Shaping a nanobody against a VRR-NUC domain-containing protein

The target, a VRR-NUC domain-containing protein from Leptotrichiaceae: MNEKSLENKIKKHLKDNKHYYIKTHGSVFGKAGVPDLVACIDGKFIGIELKNPNGKGKISKLQIYNLDAILQSGGCTLLTDNYGDYIDFYNEITKKN

The starting binder, a nanobody numbered sequentially along its chain: QVQLVESGGGLVQAEGSLRLSCLVSGDLFKFATLGWYRQAPGKQREFVARIDLLGVIRYADSVRGRFTISKDNSKKTLYLQMGSLQPEDTAVYYCRLKAAGDYWGQGTQVTVSS

This is the structural model for those sequences.
Amino acid sequence: MNEKSLENKIKKHLKDNKHYYIKTHGSVFGKAGVPDLVACIDGKFIGIELKNPNGKGKISKLQIYNLDAILQSGGCTLLTDNYGDYIDFYNEITKKN
Amino acid sequence: QVQLVESGGGLVQAEGSLRLSCLVSGDLFKFATLGWYRQAPGKQREFVARIDLLGVIRYADSVRGRFTISKDNSKKTLYLQMGSLQPEDTAVYYCRLKAAGDYWGQGTQVTVSS
């Protein structure tokens, strides 16, 4: 599964579950290296960085910076190259105690 | 980009203790599910413990109560404190990092004598 197909599956899952999300499109004023998707799931700020599963998707220093800023702010982050990891992450963040 | 270096294995008598360490290079430590797996001779590799992206800790039933997984983000190090060791805990122990990729250490041998 390539990165675009992975993104589309995740966007469909978010849409089907009625979660607000924004697909970032490269040129974002004031911030470079933002996660590919930003979502609000059960009141949590979620940053999702997607990589090509062919194993060549390096993560840039700006991408690391943004993911860390989300974590420091109390949000959640996912860095993944496959849909199964997204589903496991989603199930954990939506789990009720 | 990611290298995992395990240490702390060795020979220990039954009921003894060992502490395994896994030093992780690179920038993915904080953004990954981190875990320990083990493989005994003639067996498939099995799950031991993990810390997920939300900090939730899980253990295999066979080690719950005896082993403790922890991590130190500042040192980029994952730990496994193993107590009340038994001969059946004898295995090669592997550190795993899962993010946008699946990374394993080379393993460290733990041998528990009776």

The site combines two helical patches with a strand. The binder's CDR1 meets target Ile64, Leu67, Asp68 and Leu71, while CDR2 lies near target Phe89 and Glu92. CDR3 follows the strand at target Leu79 and Thr80 and reaches Asp81 and Asp85. Every structure and outcome here is computed, with no affinity measurement behind it. Each trial edits the incumbent, the best design so far.

Binder Lys98 forms a salt bridge with target Asp85, and binder Ala99 rests on target Leu79. How do Lys98Met and Ala99Asn change binding? They erode predicted binding severely. No reliable pose emerges, perhaps because a charge pair disappears while a polar group arrives beside a leucine.

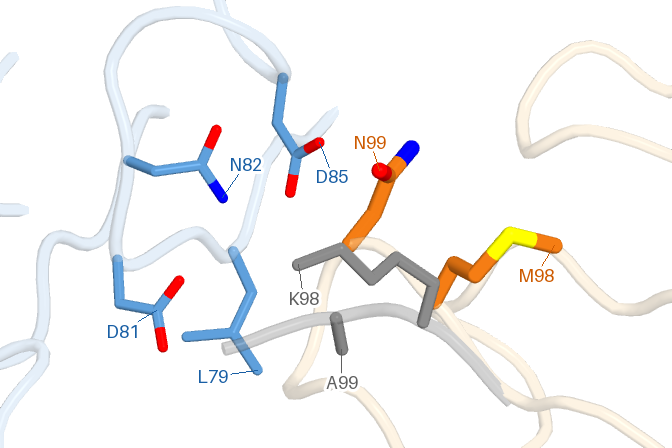
Lys98Met and Ala99Asn overlaid on the earlier pose near target Leu79 and Asp85, with old side chains gray, new ones orange and target residues blue. Dashes in these pictures mark polar contacts in a single prediction; only those that persist from model to model count as bonds in the text.

Binder Leu53 lies against target Leu78 and Phe89. How would you rate Leu53Asn? Beneficial, the prediction says, and it enters the incumbent. Asn53 hydrogen-bonds to the backbone of target Thr77, and binder Leu54 now reaches target Phe89. The amide probably satisfies a strand edge that leucine cannot.

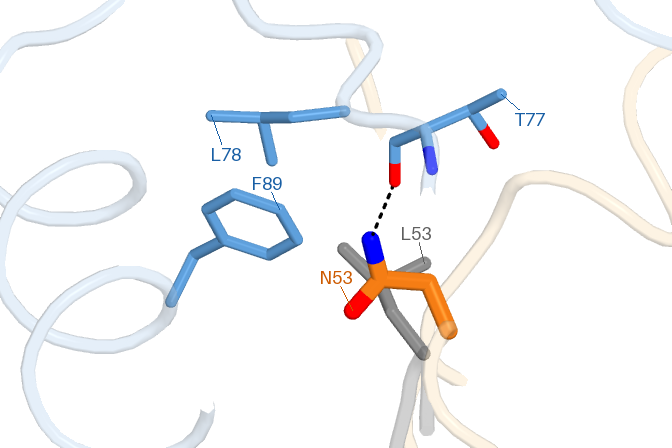
Leu53Asn with target Thr77, Leu78 and Phe89.

Binder Ala100 touches target Lys51, Leu79 and Thr80 and shares a backbone hydrogen bond with Gly57; binder Tyr103 bonds to target Lys56's backbone. What should we expect from Ala100Ser with Tyr103Lys? Probably diminished binding. Ser100 touches only target Lys51 and Gly57, and Lys103 finds no lasting partner. Either loss could be responsible.

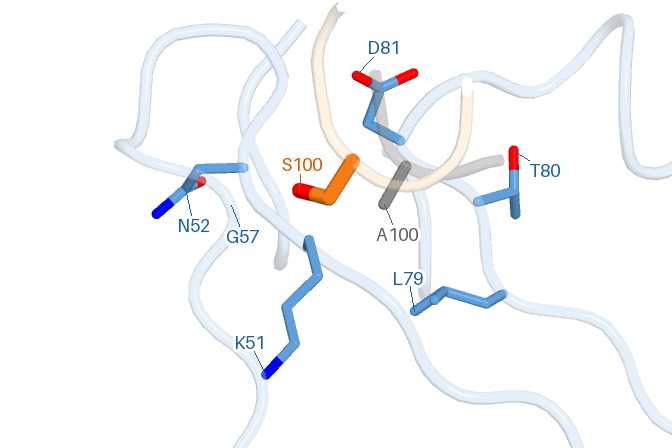
Ala100Ser with target Lys51, Gly57 and Leu79.

Binder Lys30 pairs with target Asp68 and leans on Leu71, binder Val56 touches target Glu92, and binder Tyr103 holds its backbone bond. Do Lys30Arg, Val56Ile and Tyr103Arg damage the interface? Yes, predicted binding suffers. Most contacts survive, though Arg30 leaves target Leu71, so the contacts offer little explanation.

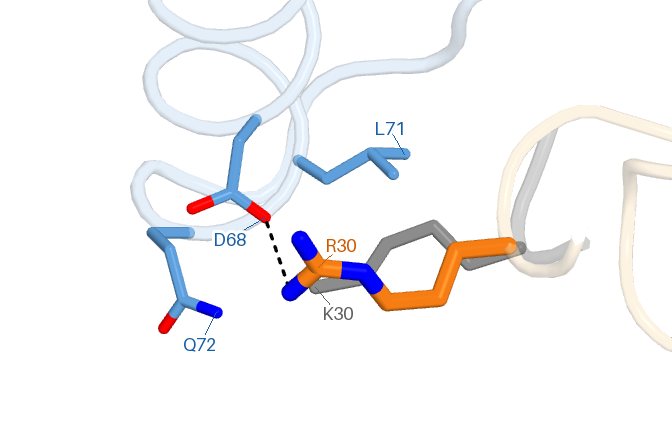
Lys30Arg with target Asp68 and Leu71.

Binder Asp52 sits near the like-charged target Glu92, and binder Ala100 nestles against the strand. Is Asp52Arg with Ala100Gln neutral? No, it is predicted to be highly detrimental. The model cannot place the binder confidently. Arginine offers a complementary charge, but either larger side chain may lack room.

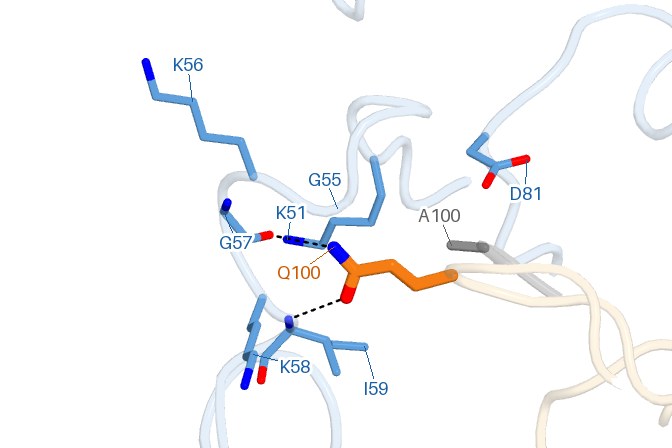
Ala100Gln with target Lys51, Gly57 and Ile59.

Binder Leu28 grazes target Gly57, Ile59 and Leu79, while binder Arg58 bridges to target Glu92 close to Lys95. Do Leu28Val and Arg58Asn make the binder stickier? No, it is modelled as about equally sticky, and the incumbent stays. Val28 settles on target Leu79, while Asn58 loses an attraction and a repulsion, which may cancel.

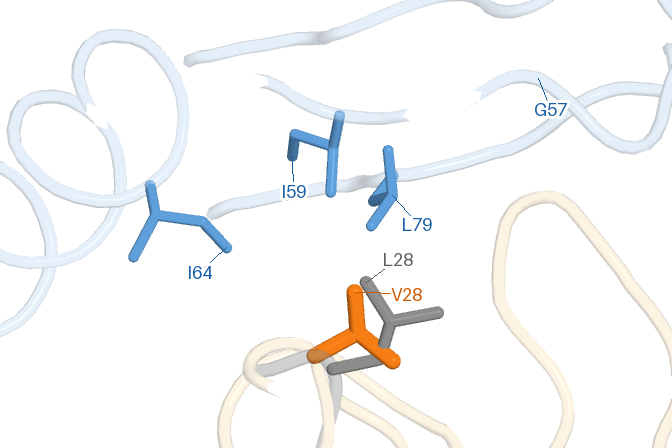
Leu28Val with target Ile59 and Leu79.

Return to binder Lys30 at target Asp68, binder Val56 at target Glu92, and binder Ala100 at the strand. What do Lys30Tyr, Val56Glu and Ala100Leu do? They sharply erode predicted binding, leaving no trustworthy pose. A lost salt bridge, an acid facing an acid and added bulk are all plausible causes.

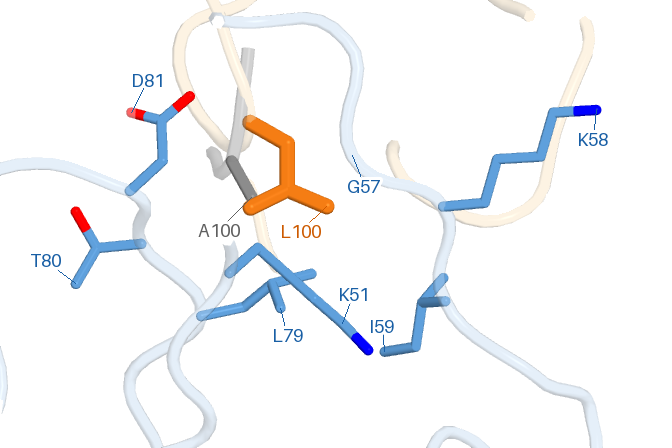
Ala100Leu with target Lys51, Leu79 and Thr80.

From the same contacts at binder Lys30 and Ala100, how would you rate Lys30Arg with Ala100Leu? Harmful, most likely. Arg30 keeps its salt bridge but again leaves target Leu71. Leu100 still packs against the strand, yet CDR3 loses its hydrogen bonds to target Gly57 and Asp81, suggesting that bulk displaces the loop.

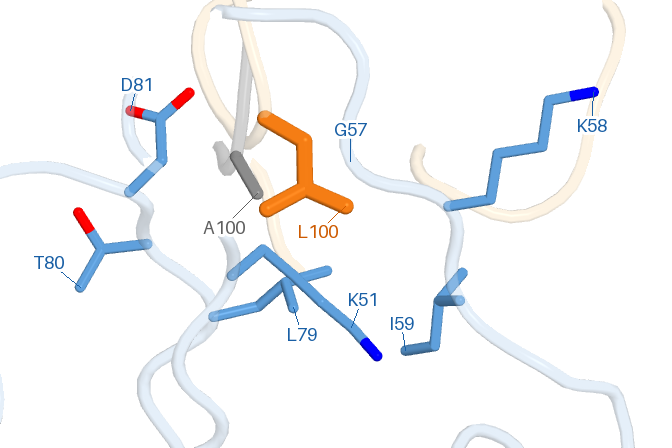
Ala100Leu with target Gly57, Leu79 and Asp81.

Binder Lys98, Gly101 and Tyr103 engage target Asp85, Asp81 and Lys56, respectively. What is the expected outcome of Lys98Ala, Gly101Lys and Tyr103Glu? Probably much diminished binding. No dependable pose remains, plausibly because three polar anchors are disturbed at once.

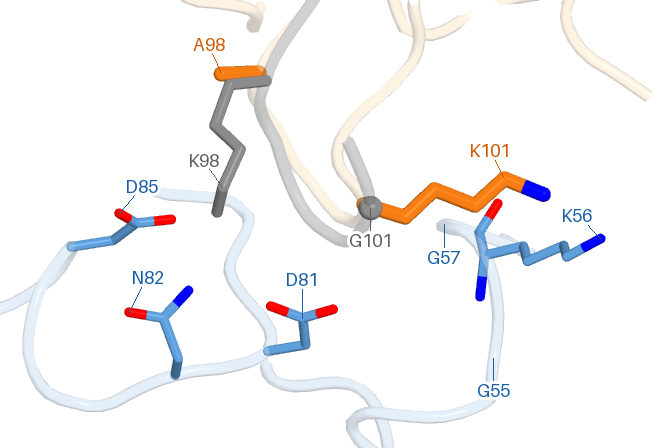
Lys98Ala and Gly101Lys overlaid on the earlier pose near target Asp81 and Asp85.

Binder Asp52 still faces the negative charge of target Glu92. Does Asp52Asn alone damage the interface? Yes, binding is predicted to suffer. Asn52 only brushes target Glu92. Removing a repulsion would ordinarily help, and the contacts do not explain this result.

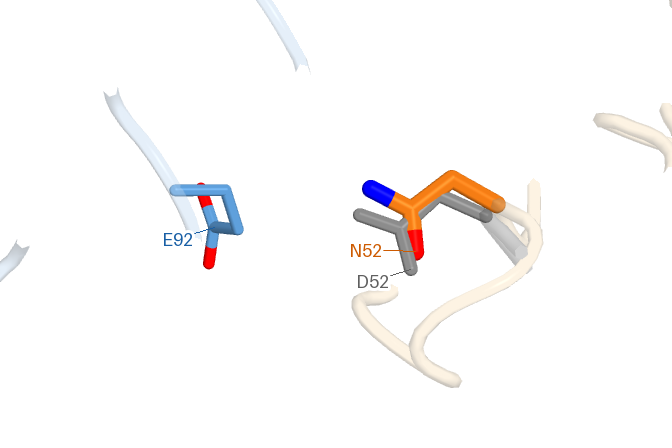
Asp52Asn with target Glu92.

Binder Leu28 skims target Ile59 and Leu79, binder Lys98 pairs with target Asp85, and binder Ala99 touches target Leu79. Are Leu28Ile, Lys98Arg and Ala99Pro neutral together? No, they are computed to be beneficial, and all three carry forward. Ile28 packs against both hydrophobic residues, Arg98 bridges target Asp81 and Asp85, and Pro99 covers target Leu79 through Asp81. Arginine's broad charged tip and proline's rigidity may both help, though neither is tested alone.

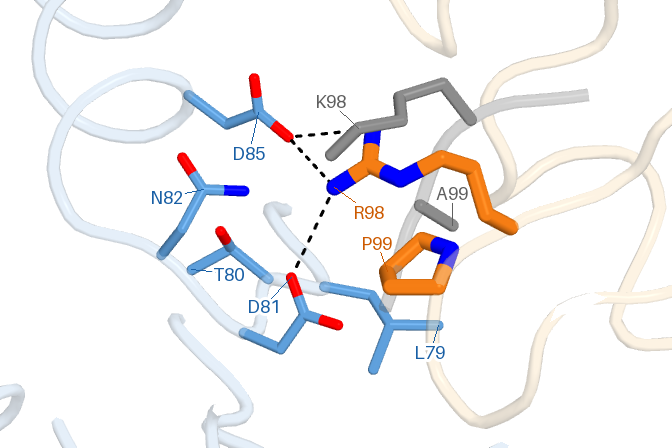
Lys98Arg and Ala99Pro with target Leu79, Asp81 and Asp85.

Binder Thr33 and Ile57 make no consistent contact with the target. Do Thr33Ile and Ile57Glu make the binder stickier? Yes, stickier in the model, and both join the incumbent. Ile33 rests against target Asp85, which gains a salt bridge from binder Arg50, while Glu57 remains unengaged. Tighter contact around that aspartate is a plausible reason.

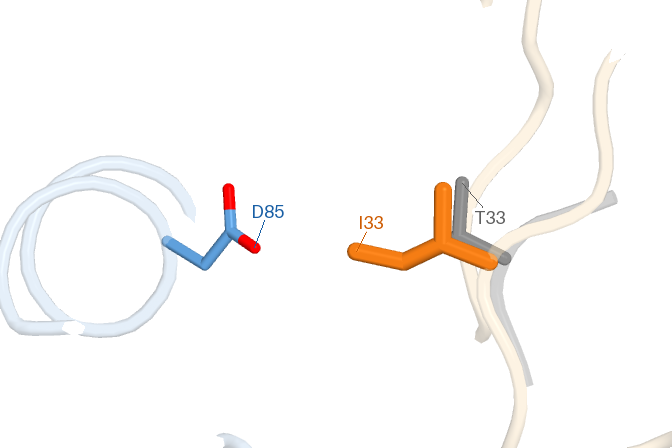
Thr33Ile with target Asp85.

Binder Leu54 touches target Phe89 and Glu92, and binder Ala100 now lies against target Lys58, Ile59 and Leu79. How do Leu54His and Ala100Ser change binding? They erode predicted binding greatly. His54 hydrogen-bonds to the target backbone at Thr77, and Ser100 at Gly57 and Ile59, but both shed packing contacts. The new bonds may not repay the cost of burying polar groups.

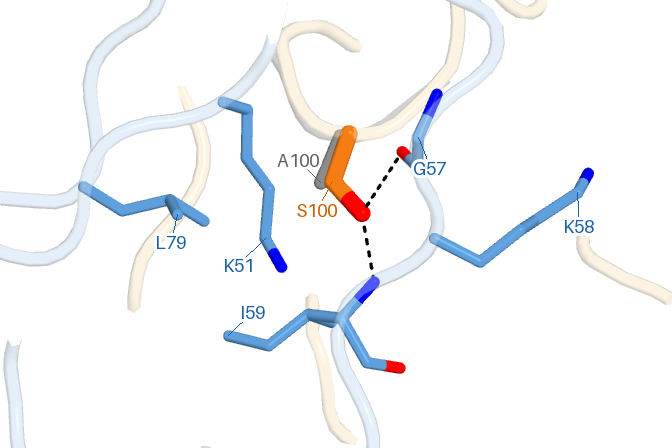
Ala100Ser with target Gly57, Ile59 and Leu79.

Binder Asn53 bonds to target Thr77, beside binder Leu54 on target Phe89 and Glu92. How would you rate Asn53Val with Leu54Phe? Very harmful, most likely. Phe54 also reaches target Ile93, but Val53 holds nothing and binder Val56 leaves target Glu92. This fits a preference for a hydrogen bond at 53, although phenylalanine's bulk may share the blame.

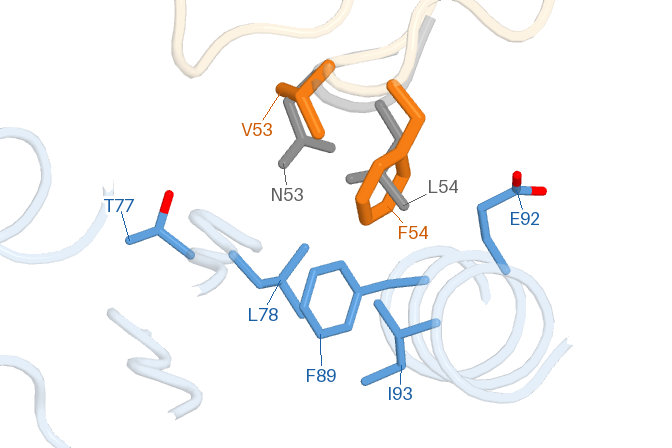
Asn53Val and Leu54Phe with target Thr77, Phe89 and Ile93.

Binder Ile28 packs against target Ile59 and Leu79, and binder Phe31 against target Leu67, Asp68, Leu71 and Leu79. What should we expect from Ile28Glu with Phe31Glu? Probably far weaker binding. The pose becomes uncertain, presumably because two charges land on a largely hydrophobic surface.

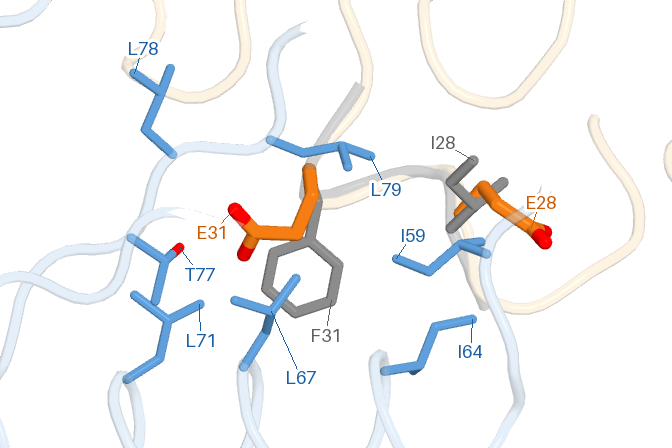
Ile28Glu and Phe31Glu overlaid on the earlier pose near target Ile59, Leu67 and Leu79.

Binder Asp27 touches target Ile64, binder Phe31 occupies that leucine patch, and binder Pro99 covers target Leu79 through Asp81. Do Asp27Phe, Phe31Tyr and Pro99Asp damage the interface? Yes, predicted binding suffers badly, and no convincing pose is found. A hydroxyl among leucines or an acid near target Asp81 could be at fault.

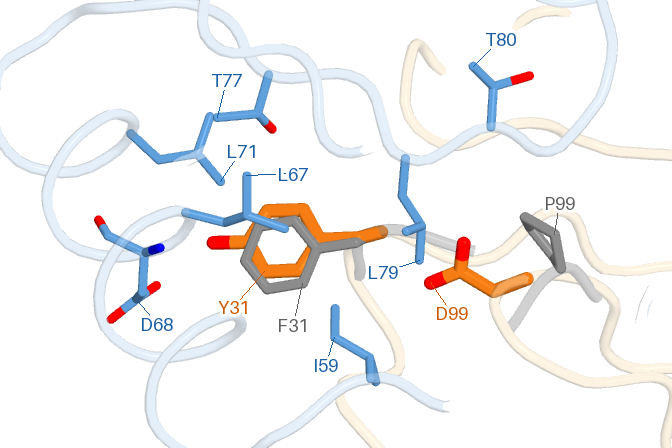
Phe31Tyr and Pro99Asp overlaid on the earlier pose near target Leu67, Leu71 and Leu79.

The best design overall carries Leu28Ile, Thr33Ile, Leu53Asn, Ile57Glu, Lys98Arg and Ala99Pro. Its modelled interface is confident, and its predicted binding is far better than the starting binder's.

Its sequence: QVQLVESGGGLVQAEGSLRLSCLVSGDIFKFAILGWYRQAPGKQREFVARIDNLGVERYADSVRGRFTISKDNSKKTLYLQMGSLQPEDTAVYYCRLRPAGDYWGQGTQVTVSS

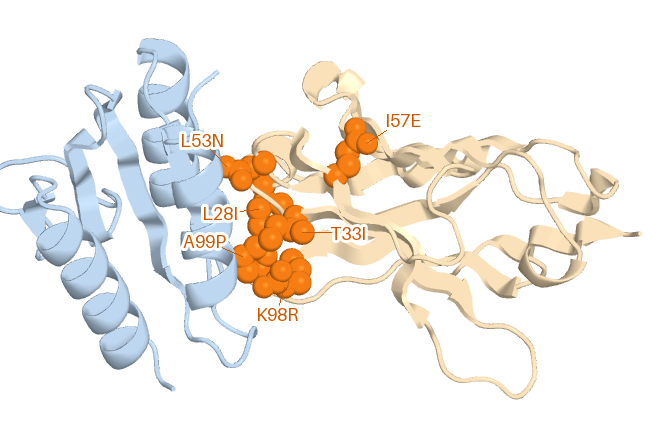
The final complex, with the target pale blue, the binder pale orange and changed side chains as orange spheres.

So what does this target want? The predictions favor hydrophobic side chains at binder 28 and 31, over target Ile59, Leu67, Leu71 and Leu79, and a compact Pro99 and Ala100 along the strand. They favor positive charge facing the target's aspartates: binder Lys30 at Asp68, Arg98 at Asp81 and Asp85, and Arg50 at Asp85 and Asp88, with binder Ile33 also against Asp85. Binder Asn53 suits the backbone of target Thr77, with binder Leu54 covering target Phe89.

The predictions argue against acids on the hydrophobic patch, larger or polar residues at binder 100, losing the charge at binder 98, and replacing binder Asp52. Only positions 52 and 53 are edited alone, so the other preferences remain inferences from combined edits.